Biochemist: The target is a VOC domain-containing protein, with this sequence: MNLKLEAIIIPVADVDRAKKFYADTLGFRVDADLSRGGNSRIVQVTPPGSECSIQFGVGITPATPGTYQGTYLITTDIEATRADLVKRGVEVSEPYHFGPQGQTPGIDPQHTSYNSFLTFSDPDGNGWLIQEVKQRAPGR

The starting binder is an antibody Fv: VH: EVQLVQSGAEVKKPGSSVKVSCKASGYTFTDNRLHWVRQAPGQGLEWIGEIYTGEPDANYNQKFKDRATLTVDKSTSTAYMELSSLRSEDTAVYYCARLVTNGHVKKVKVIWGQGTLVTVSS VL: DIQMTQSPSSVSASVGDRVTITCKASQGIAKRLAWYQQKPGKSPKLLIYAAGNLASGVPSRFSDSGSGTDFTLTISSLQPEDFATYFCQQTMDKPKTFGGGTKVEIK

Folding the sequences together gives this model.
């Protein structure tokens, strides 16, 4: 079986506001902005270097705006990424990692791959995690 | 431990300028945002603007764009708000503030400076 | 600019009373709304952020409701330390505008 995750749909209340956030603020490439008849609209954006895309629009999902949580983005340099997000005006969290006592404030001092995190939300409240990946696990 | 300490009260004449300082301690000053807010006596709060403290970049409420200037001095961990062409209606307490978001439990808090009274009178 | 209309401008109440304050935004702001408490001579204190999230150390008698344009702050049983002025602030767009405030006074 050869399936790939191609796109996810995120529920938003204001499509133009969401487009400005993902395209202008985050710098994601706009692939499409199309009307689908009636009041329907679909916008697709893609993070640079990703093959998986993000879609939002009018009439494309029954989900309540702002209710999606737990979707990951990855970076190779979480400190630089946080600084850039703050510069762009994103309300990004303080970093955290997991140590012997569980969830611990701050970046992993050893920068162990997969073990440093940030969070942020889009204008509607949909939540994103950012995870630092220095080396991919075998087979990834 | 995180503190924002502002400069002392000032009395100014109409047409002059004022520069309020906001010294940060207890956190990494650079690559963060500081906000400036004012409150006239007996009045509500008014957002003046914000500044990114890395390569400095400021955003202003359009009401103040032509008169307000936000700057930083990274070597002293200090932000500044300058307001020119002062009028009597600029009499207010001026605050700096920092928003802190903790992703662990999605907790937010706001750290405020103690406020700086600027009085504009003839 | 997004305008925030807050009502009432003042409330006279007794200890133990339930107090409700409303705030309306001139356009949709989703849940990007904060509530602040301010006592005379003091800096504002954050009570609630992103509509529905109590700030650290804030008593559970404070709650809010709303999304989009219409929001409320509720104090379920007023305490002596709750006599203060309350402001809403929208955090969706710049400038991050405030409501006009509601003064809660001793009856």
């Amino acid at each position: 079986m050869n399936l790939k995750l191609e796109a996810i749909i995120i529920p938003v209340a204001d499509v133009d506001r969401a487009k400005k956030f993902y395209a202008d603020t985050l710098g994601f490439r706009v692939d499409a902005d199309l009307s689908r008849g009636g009041n329907s609209r679909i916008v697709q954006v893609t993070p640079p270097g990703s093959e998986c895309s993000i879609q939002f629009g009018v009439g494309i999902t029954p989900a309540t705006p702002g209710t999606y949580q737990g979707t990951y983005l990855i970076t190779t340099d979480i400190e630089a990424t946080r600084a850039d997000l703050v510069k762009r005006g994103v309300e990004v969290s303080e970093p955290y990692h997991f140590g012997p006592q569980g969830q611990t404030p701050g970046i992993d001092p050893q920068h162990t791959s997969y073990n440093s995190f940030l969070t942020f939300s889009d204008p509607d409240g949909n939540g994103w995690l950012i995870q630092e990946v220095k080396q991919r696990a075998p087979g990834r | 431990e995180v503190q924002l300490v502002q400069s002392g009260a000032e009395v100014k004449k109409p047409g002059s300028s004022v520069k309020v300082s906001c010294k940060a301690s207890g956190y990494t000053f650079t690559d963060n945002r500081l906000h400036w807010v004012r409150q006239a006596p007996g009045q509500g709060l008014e957002w003046i603007g914000e500044i990114y403290t890395g390569e400095p970049d400021a955003n202003y409420n359009q009401k103040f764009k032509d008169r307000a200037t936000l700057t930083v001095d990274k070597s002293t961990s200090t932000a500044y708000m300058e307001l020119s062409s002062l009028r009597s209606e600029d009499t207010a307490v001026y605050y700096c503030a920092r928003l802190v978001t903790n992703g662990h439990v999605k907790k937010v808090k706001v750290i405020w400076g103690q406020g700086t009274l600027v009085t504009v009178s003839s | 600019d997004i305008q925030m209309t807050q009502s009432p401008s003042s409330v006279s109440a007794s200890v133990g009373d339930r107090v409700t304050i409303t705030c309306k935004a001139s356009q949709g702001i989703a849940k990007r709304l904060a509530w602040y408490q301010q006592k005379p001579g003091k800096s504002p204190k954050l009570l609630i952020y992103a509509a529905g999230n109590l700030a650290s150390g804030v008593p559970s008698r404070f709650s809010d409701s709303g999304s989009g344009t219409d929001f409320t702050l509720t104090i379920s049983s007023l305490q002596p330390e709750d006599f203060a002025t309350y402001f809403c602030q929208q955090t969706m767009d710049k400038p991050k505008t405030f409501g006009g405030g509601t003064k809660v006074e001793i009856k």

Where do they meet?

Structural biologist: The heavy chain covers the target's helix around Arg82 to Lys87, the loop from Glu91 to Glu94, and nearby strands. The light chain reaches Glu91, Arg17 and the loop around Pro123. Binder residues take the prefix H: or L:, target residues have none, and numbering is sequential along each chain. None of these binders has been made or assayed; all structures and binding effects are computed.

Biochemist: Is H:Gly103→Ala expected to increase affinity?

Structural biologist: No, a large decrease is expected. This CDR-H3 glycine just grazes Ser93, Glu94, Tyr96 and Thr119, and with alanine the binder cannot be placed reliably. The loop may need glycine's small size or its backbone freedom.

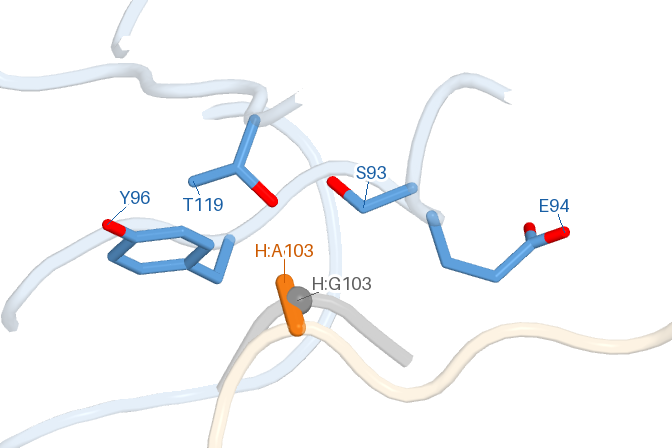
H:Gly103→Ala beside Ser93, Glu94, Tyr96 and Thr119, with the old residue gray, the new one orange and the target's residues blue. In every panel, a dashed line is a polar contact in that particular model; only those that persist from model to model count as bonds in the text.

Biochemist: Does L:Lys96→Trp make the binder stickier?

Structural biologist: Yes, it is predicted to be stickier, and this variant becomes the baseline. At this CDR-L3 position both residues only brush Glu91, so target contacts don't explain the gain. Tryptophan might support the neighboring binder loops.

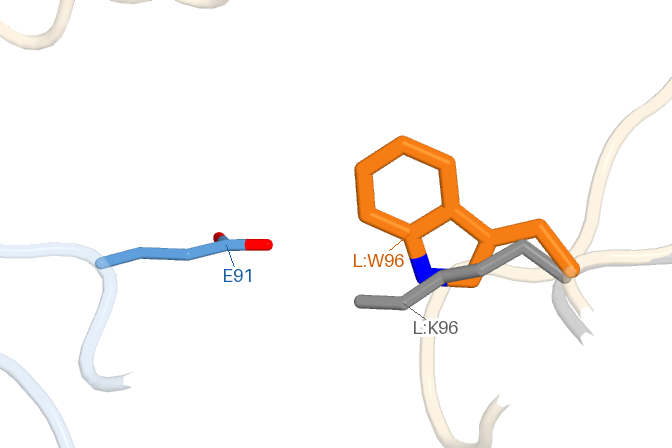
L:Lys96→Trp near the target's Glu91.

Biochemist: Should H:Tyr52→Lys go into affinity maturation?

Structural biologist: No, it seems to undermine modelled binding severely. The CDR-H2 tyrosine rests against Val86 and Lys87 on the helix, whereas lysine yields no trustworthy complex. Losing the ring probably hurts, and a positive charge near Lys87 may add to the cost.

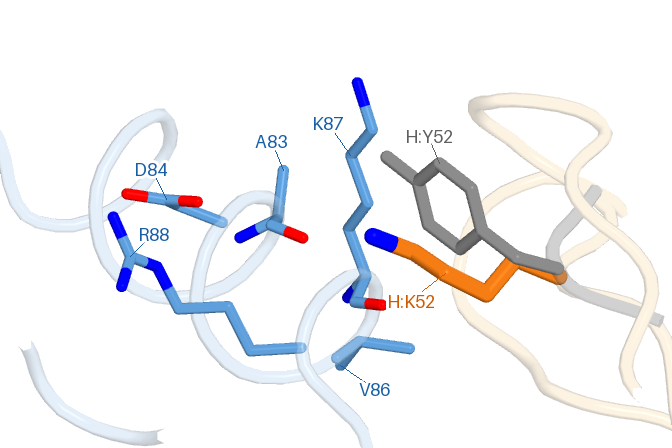
H:Tyr52→Lys overlaid on the baseline pose, with the target's Ala83, Val86 and Lys87.

Biochemist: How does H:Arg98→Lys change binding?

Structural biologist: It erodes predicted binding. This CDR-H3 arginine forms a salt bridge with Glu94 but lies near the like-charged Arg82. Lysine keeps the bridge and avoids that close approach, yet H:Val100 loses its packing against Glu94. Arginine's longer, broader side chain may position the loop better.

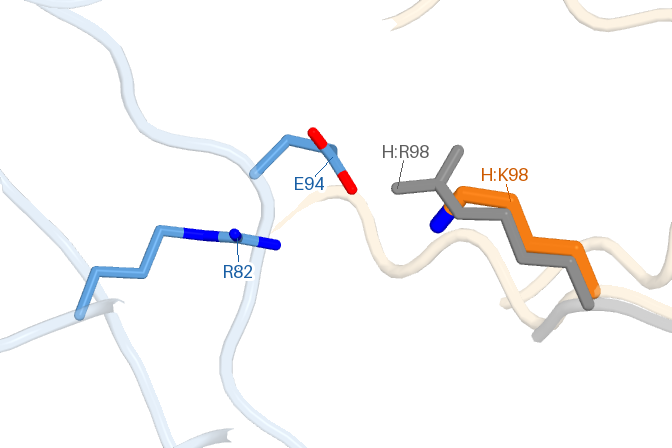
H:Arg98→Lys with the target's Arg82 and Glu94.

Biochemist: Would you expect higher affinity from H:His104→Tyr?

Structural biologist: Yes, an increase is expected, and the substitution joins the baseline. Going in, this CDR-H3 histidine lies against Tyr96 alone, while tyrosine also reaches Phe98 and Gln103. The larger ring's coverage of this partly aromatic surface apparently outweighs a lost hydrogen bond between the H:Gly103 backbone and Thr119.

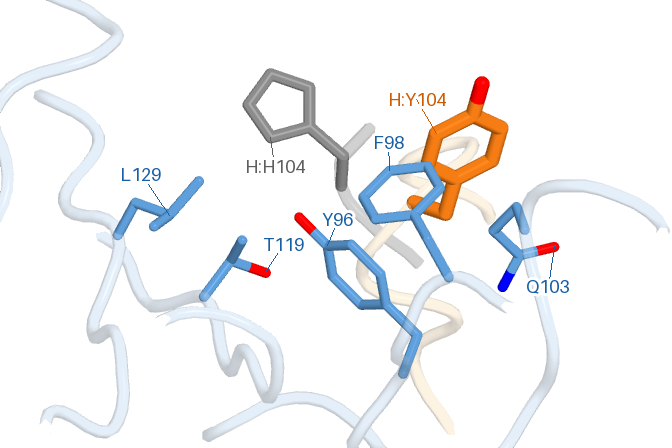
H:His104→Tyr among the target's Tyr96, Phe98, Gln103 and Thr119.

Biochemist: Is the binder stickier with H:Thr101→Ile?

Structural biologist: Yes, stickier by prediction, so this is carried forward too. Both residues touch Ser93 and make a backbone-to-backbone hydrogen bond from CDR-H3 to Glu94. Isoleucine adds packing against Glu91, a plausible source of the gain: even a charged residue offers methylene groups for a nonpolar neighbor to rest on.

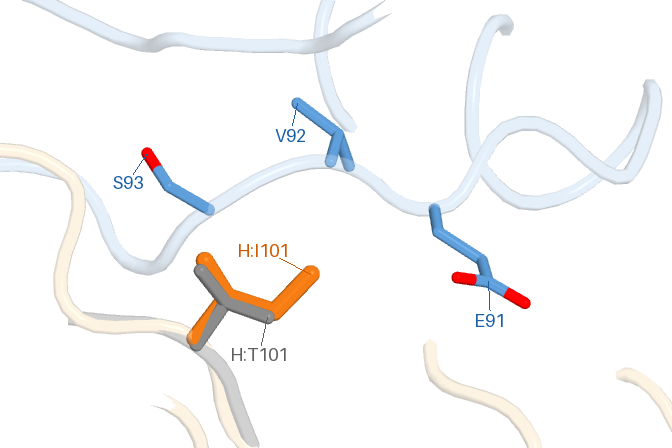
H:Thr101→Ile alongside the target's Glu91, Val92 and Ser93.

Biochemist: Does H:Asn32→Phe belong in a maturation round?

Structural biologist: No, it appears to damage computed binding badly. The CDR-H1 asparagine hydrogen-bonds to Arg82, and with phenylalanine no dependable binding arrangement emerges. The ring cannot replace that bond and may be too bulky here.

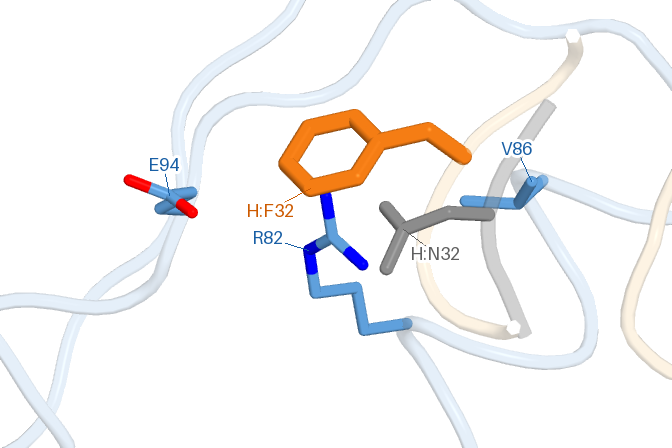
H:Asn32→Phe with the target's Arg82, Val86 and Glu94.

Biochemist: Briefly, what does L:Met92→Tyr do to binding?

Structural biologist: It weakens predicted binding. The CDR-L3 methionine lies against Arg17 and Pro123. Tyrosine keeps the Arg17 contact and adds a backbone hydrogen bond there, but gives up Pro123. Meanwhile L:Arg32 loses its hydrogen bonds to the Asp122 and Pro123 backbone and its packing against Pro123, and ends up near the positive Arg17. The rigid ring seems to disturb a neighbor that flexible methionine accommodates.

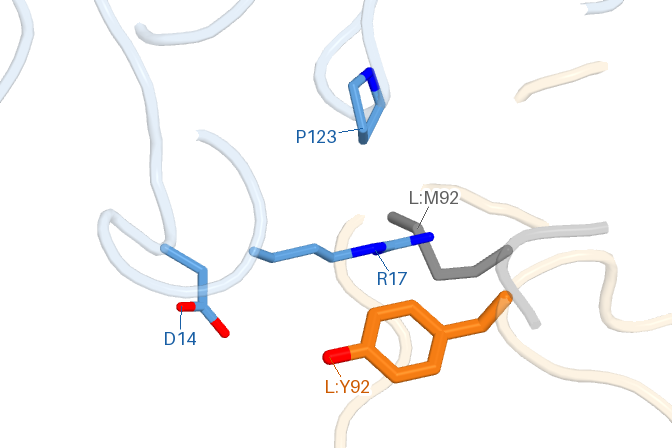
L:Met92→Tyr near the target's Asp14, Arg17 and Pro123.

Biochemist: Is H:Asp31→Ser expected to raise affinity?

Structural biologist: No, essentially no change is expected, and the baseline keeps aspartate. This CDR-H1 position trades packing against Ala83 for a backbone hydrogen bond with Arg82, which suggests that its negative charge is dispensable.

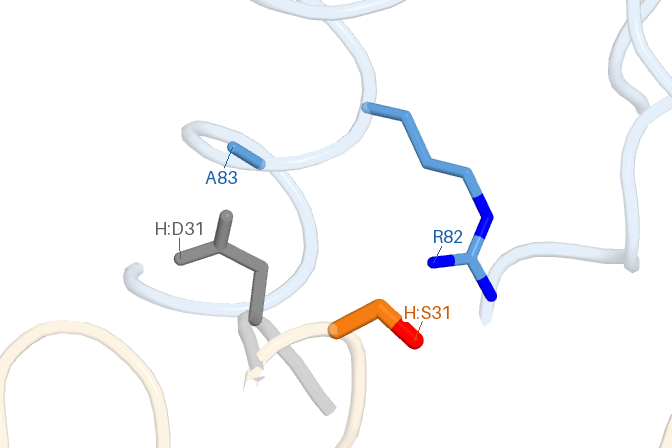
H:Asp31→Ser beside the target's Arg82 and Ala83.

Biochemist: Does H:Ile101→Ser make it stickier?

Structural biologist: No, it is modelled as much less sticky. Serine retains the Ser93 contact and the backbone bond to Glu94 but loses Glu91. Threonine lacks that contact too, so it may not be the whole explanation. Serine also lacks the branching of threonine and isoleucine, which could help hold the backbone in place.

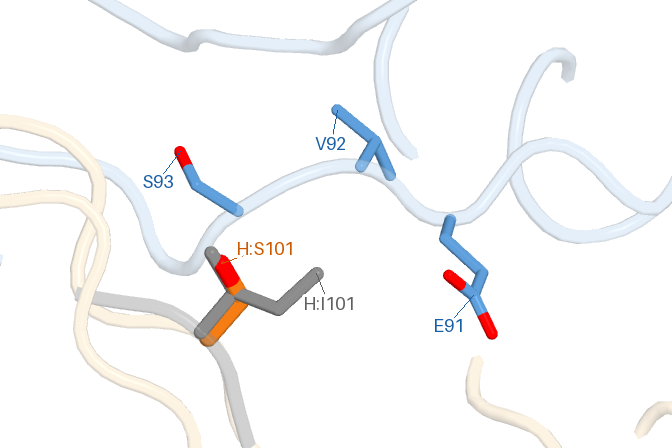
H:Ile101→Ser alongside the target's Glu91, Val92 and Ser93.

Biochemist: Should L:Arg32→Thr be taken into maturation?

Structural biologist: No, predicted binding falls sharply. This CDR-L1 arginine forms a salt bridge with Glu91, hydrogen-bonds to the backbone of Asp122 and Pro123, and leans on Pro123. Threonine touches only Asp124. Elsewhere, L:Met92 gains contact with Asp124 and L:Asp93 with Arg17, but H:Asn32 loses Arg82, H:Val100 loses Glu94, and H:Glu50 comes close to the like-charged Glu91. Arginine's reach and charge probably help seat both chains.

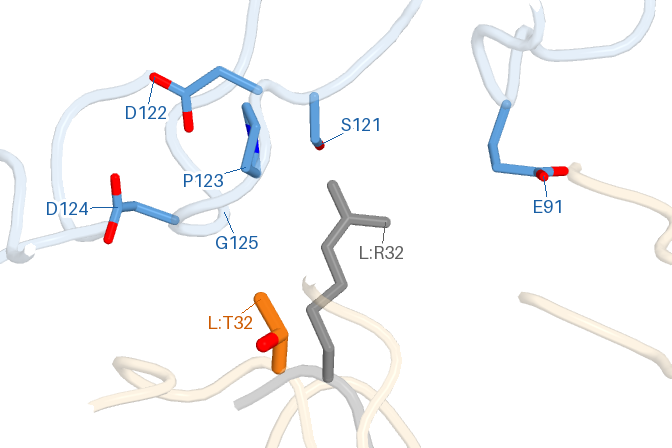
L:Arg32→Thr with the target's Glu91 and Ser121 through Gly125.

Biochemist: In short, how does H:Gly103→Glu affect binding?

Structural biologist: It greatly erodes computed binding. Where glycine skims Ser93, Tyr96 and Thr119, glutamate presses against the latter two, and H:Tyr104 loses Phe98. Together with the alanine result, this suggests that even a small side chain interferes with how the loop settles.

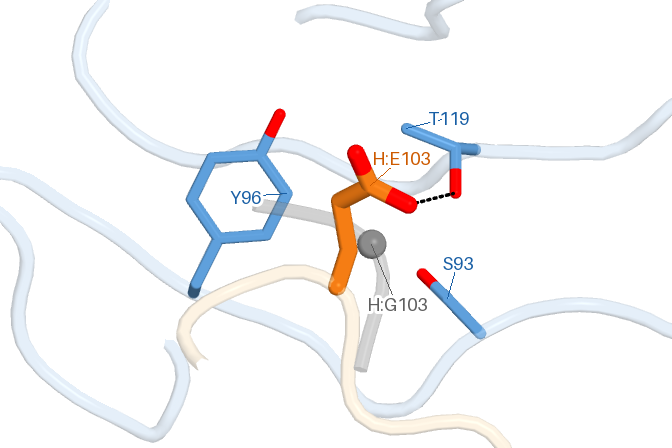
H:Gly103→Glu beside the target's Ser93, Tyr96 and Thr119.

Biochemist: Is affinity expected to rise with H:Tyr52→Gln?

Structural biologist: No, a large drop is expected. Glutamine still touches Val86 and Lys87, so the contact partners alone don't account for it. A flexible polar chain may cover them less well than a flat ring.

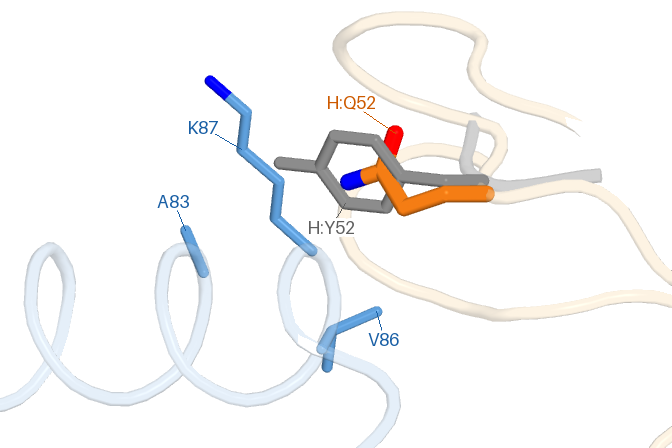
H:Tyr52→Gln with the target's Ala83, Val86 and Lys87.

Biochemist: Does H:Tyr52→Phe give a stickier binder?

Structural biologist: No, it is predicted to be about equally sticky, so tyrosine stays. Phenylalanine preserves the packing against Val86 and Lys87. Set beside lysine and glutamine, this implies that the aromatic ring matters and the hydroxyl contributes little.

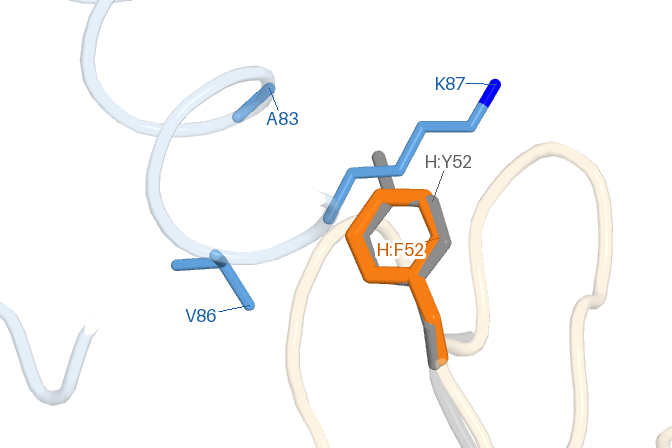
H:Tyr52→Phe with the target's Ala83, Val86 and Lys87.

Biochemist: Which variant ranks best overall?

Structural biologist: The one combining L:Lys96→Trp, H:His104→Tyr and H:Thr101→Ile. It is predicted to bind far better than the start, with a confidently modelled interface. Its sequence is: VH: EVQLVQSGAEVKKPGSSVKVSCKASGYTFTDNRLHWVRQAPGQGLEWIGEIYTGEPDANYNQKFKDRATLTVDKSTSTAYMELSSLRSEDTAVYYCARLVINGYVKKVKVIWGQGTLVTVSS VL: DIQMTQSPSSVSASVGDRVTITCKASQGIAKRLAWYQQKPGKSPKLLIYAAGNLASGVPSRFSDSGSGTDFTLTISSLQPEDFATYFCQQTMDKPWTFGGGTKVEIK

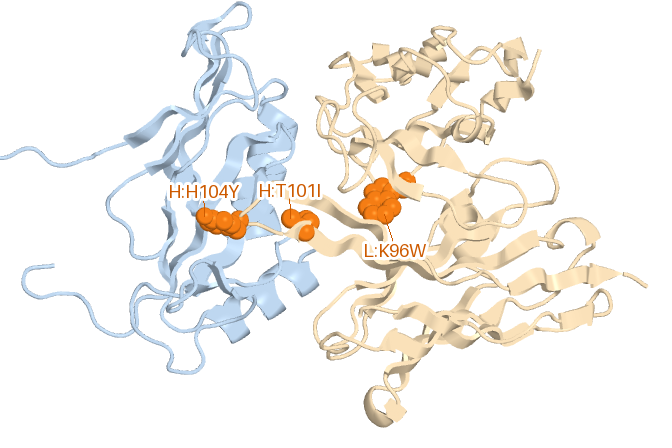
The whole final complex, with the target pale blue, the binder pale orange and the side chains that differ from the start as orange spheres.

Biochemist: What does this target want from a binder?

Structural biologist: The predictions favor an aromatic ring at H:52 against Val86 and Lys87, tyrosine at H:104 across Tyr96, Phe98 and Gln103, and isoleucine at H:101 along Glu91 and Ser93. For polar anchors, they favor L:Arg32 linking Glu91 to the Pro123 loop, H:Arg98 paired with Glu94, and H:Asn32 bonded to Arg82. They also prefer flexible methionine at L:92 and, for unclear reasons, tryptophan at L:96, while H:31 accepts aspartate or serine.

They argue against adding a side chain at H:103, replacing the ring at H:52 with a polar chain, shrinking H:101 or either anchoring arginine, and putting bulky rings at H:32 or L:92.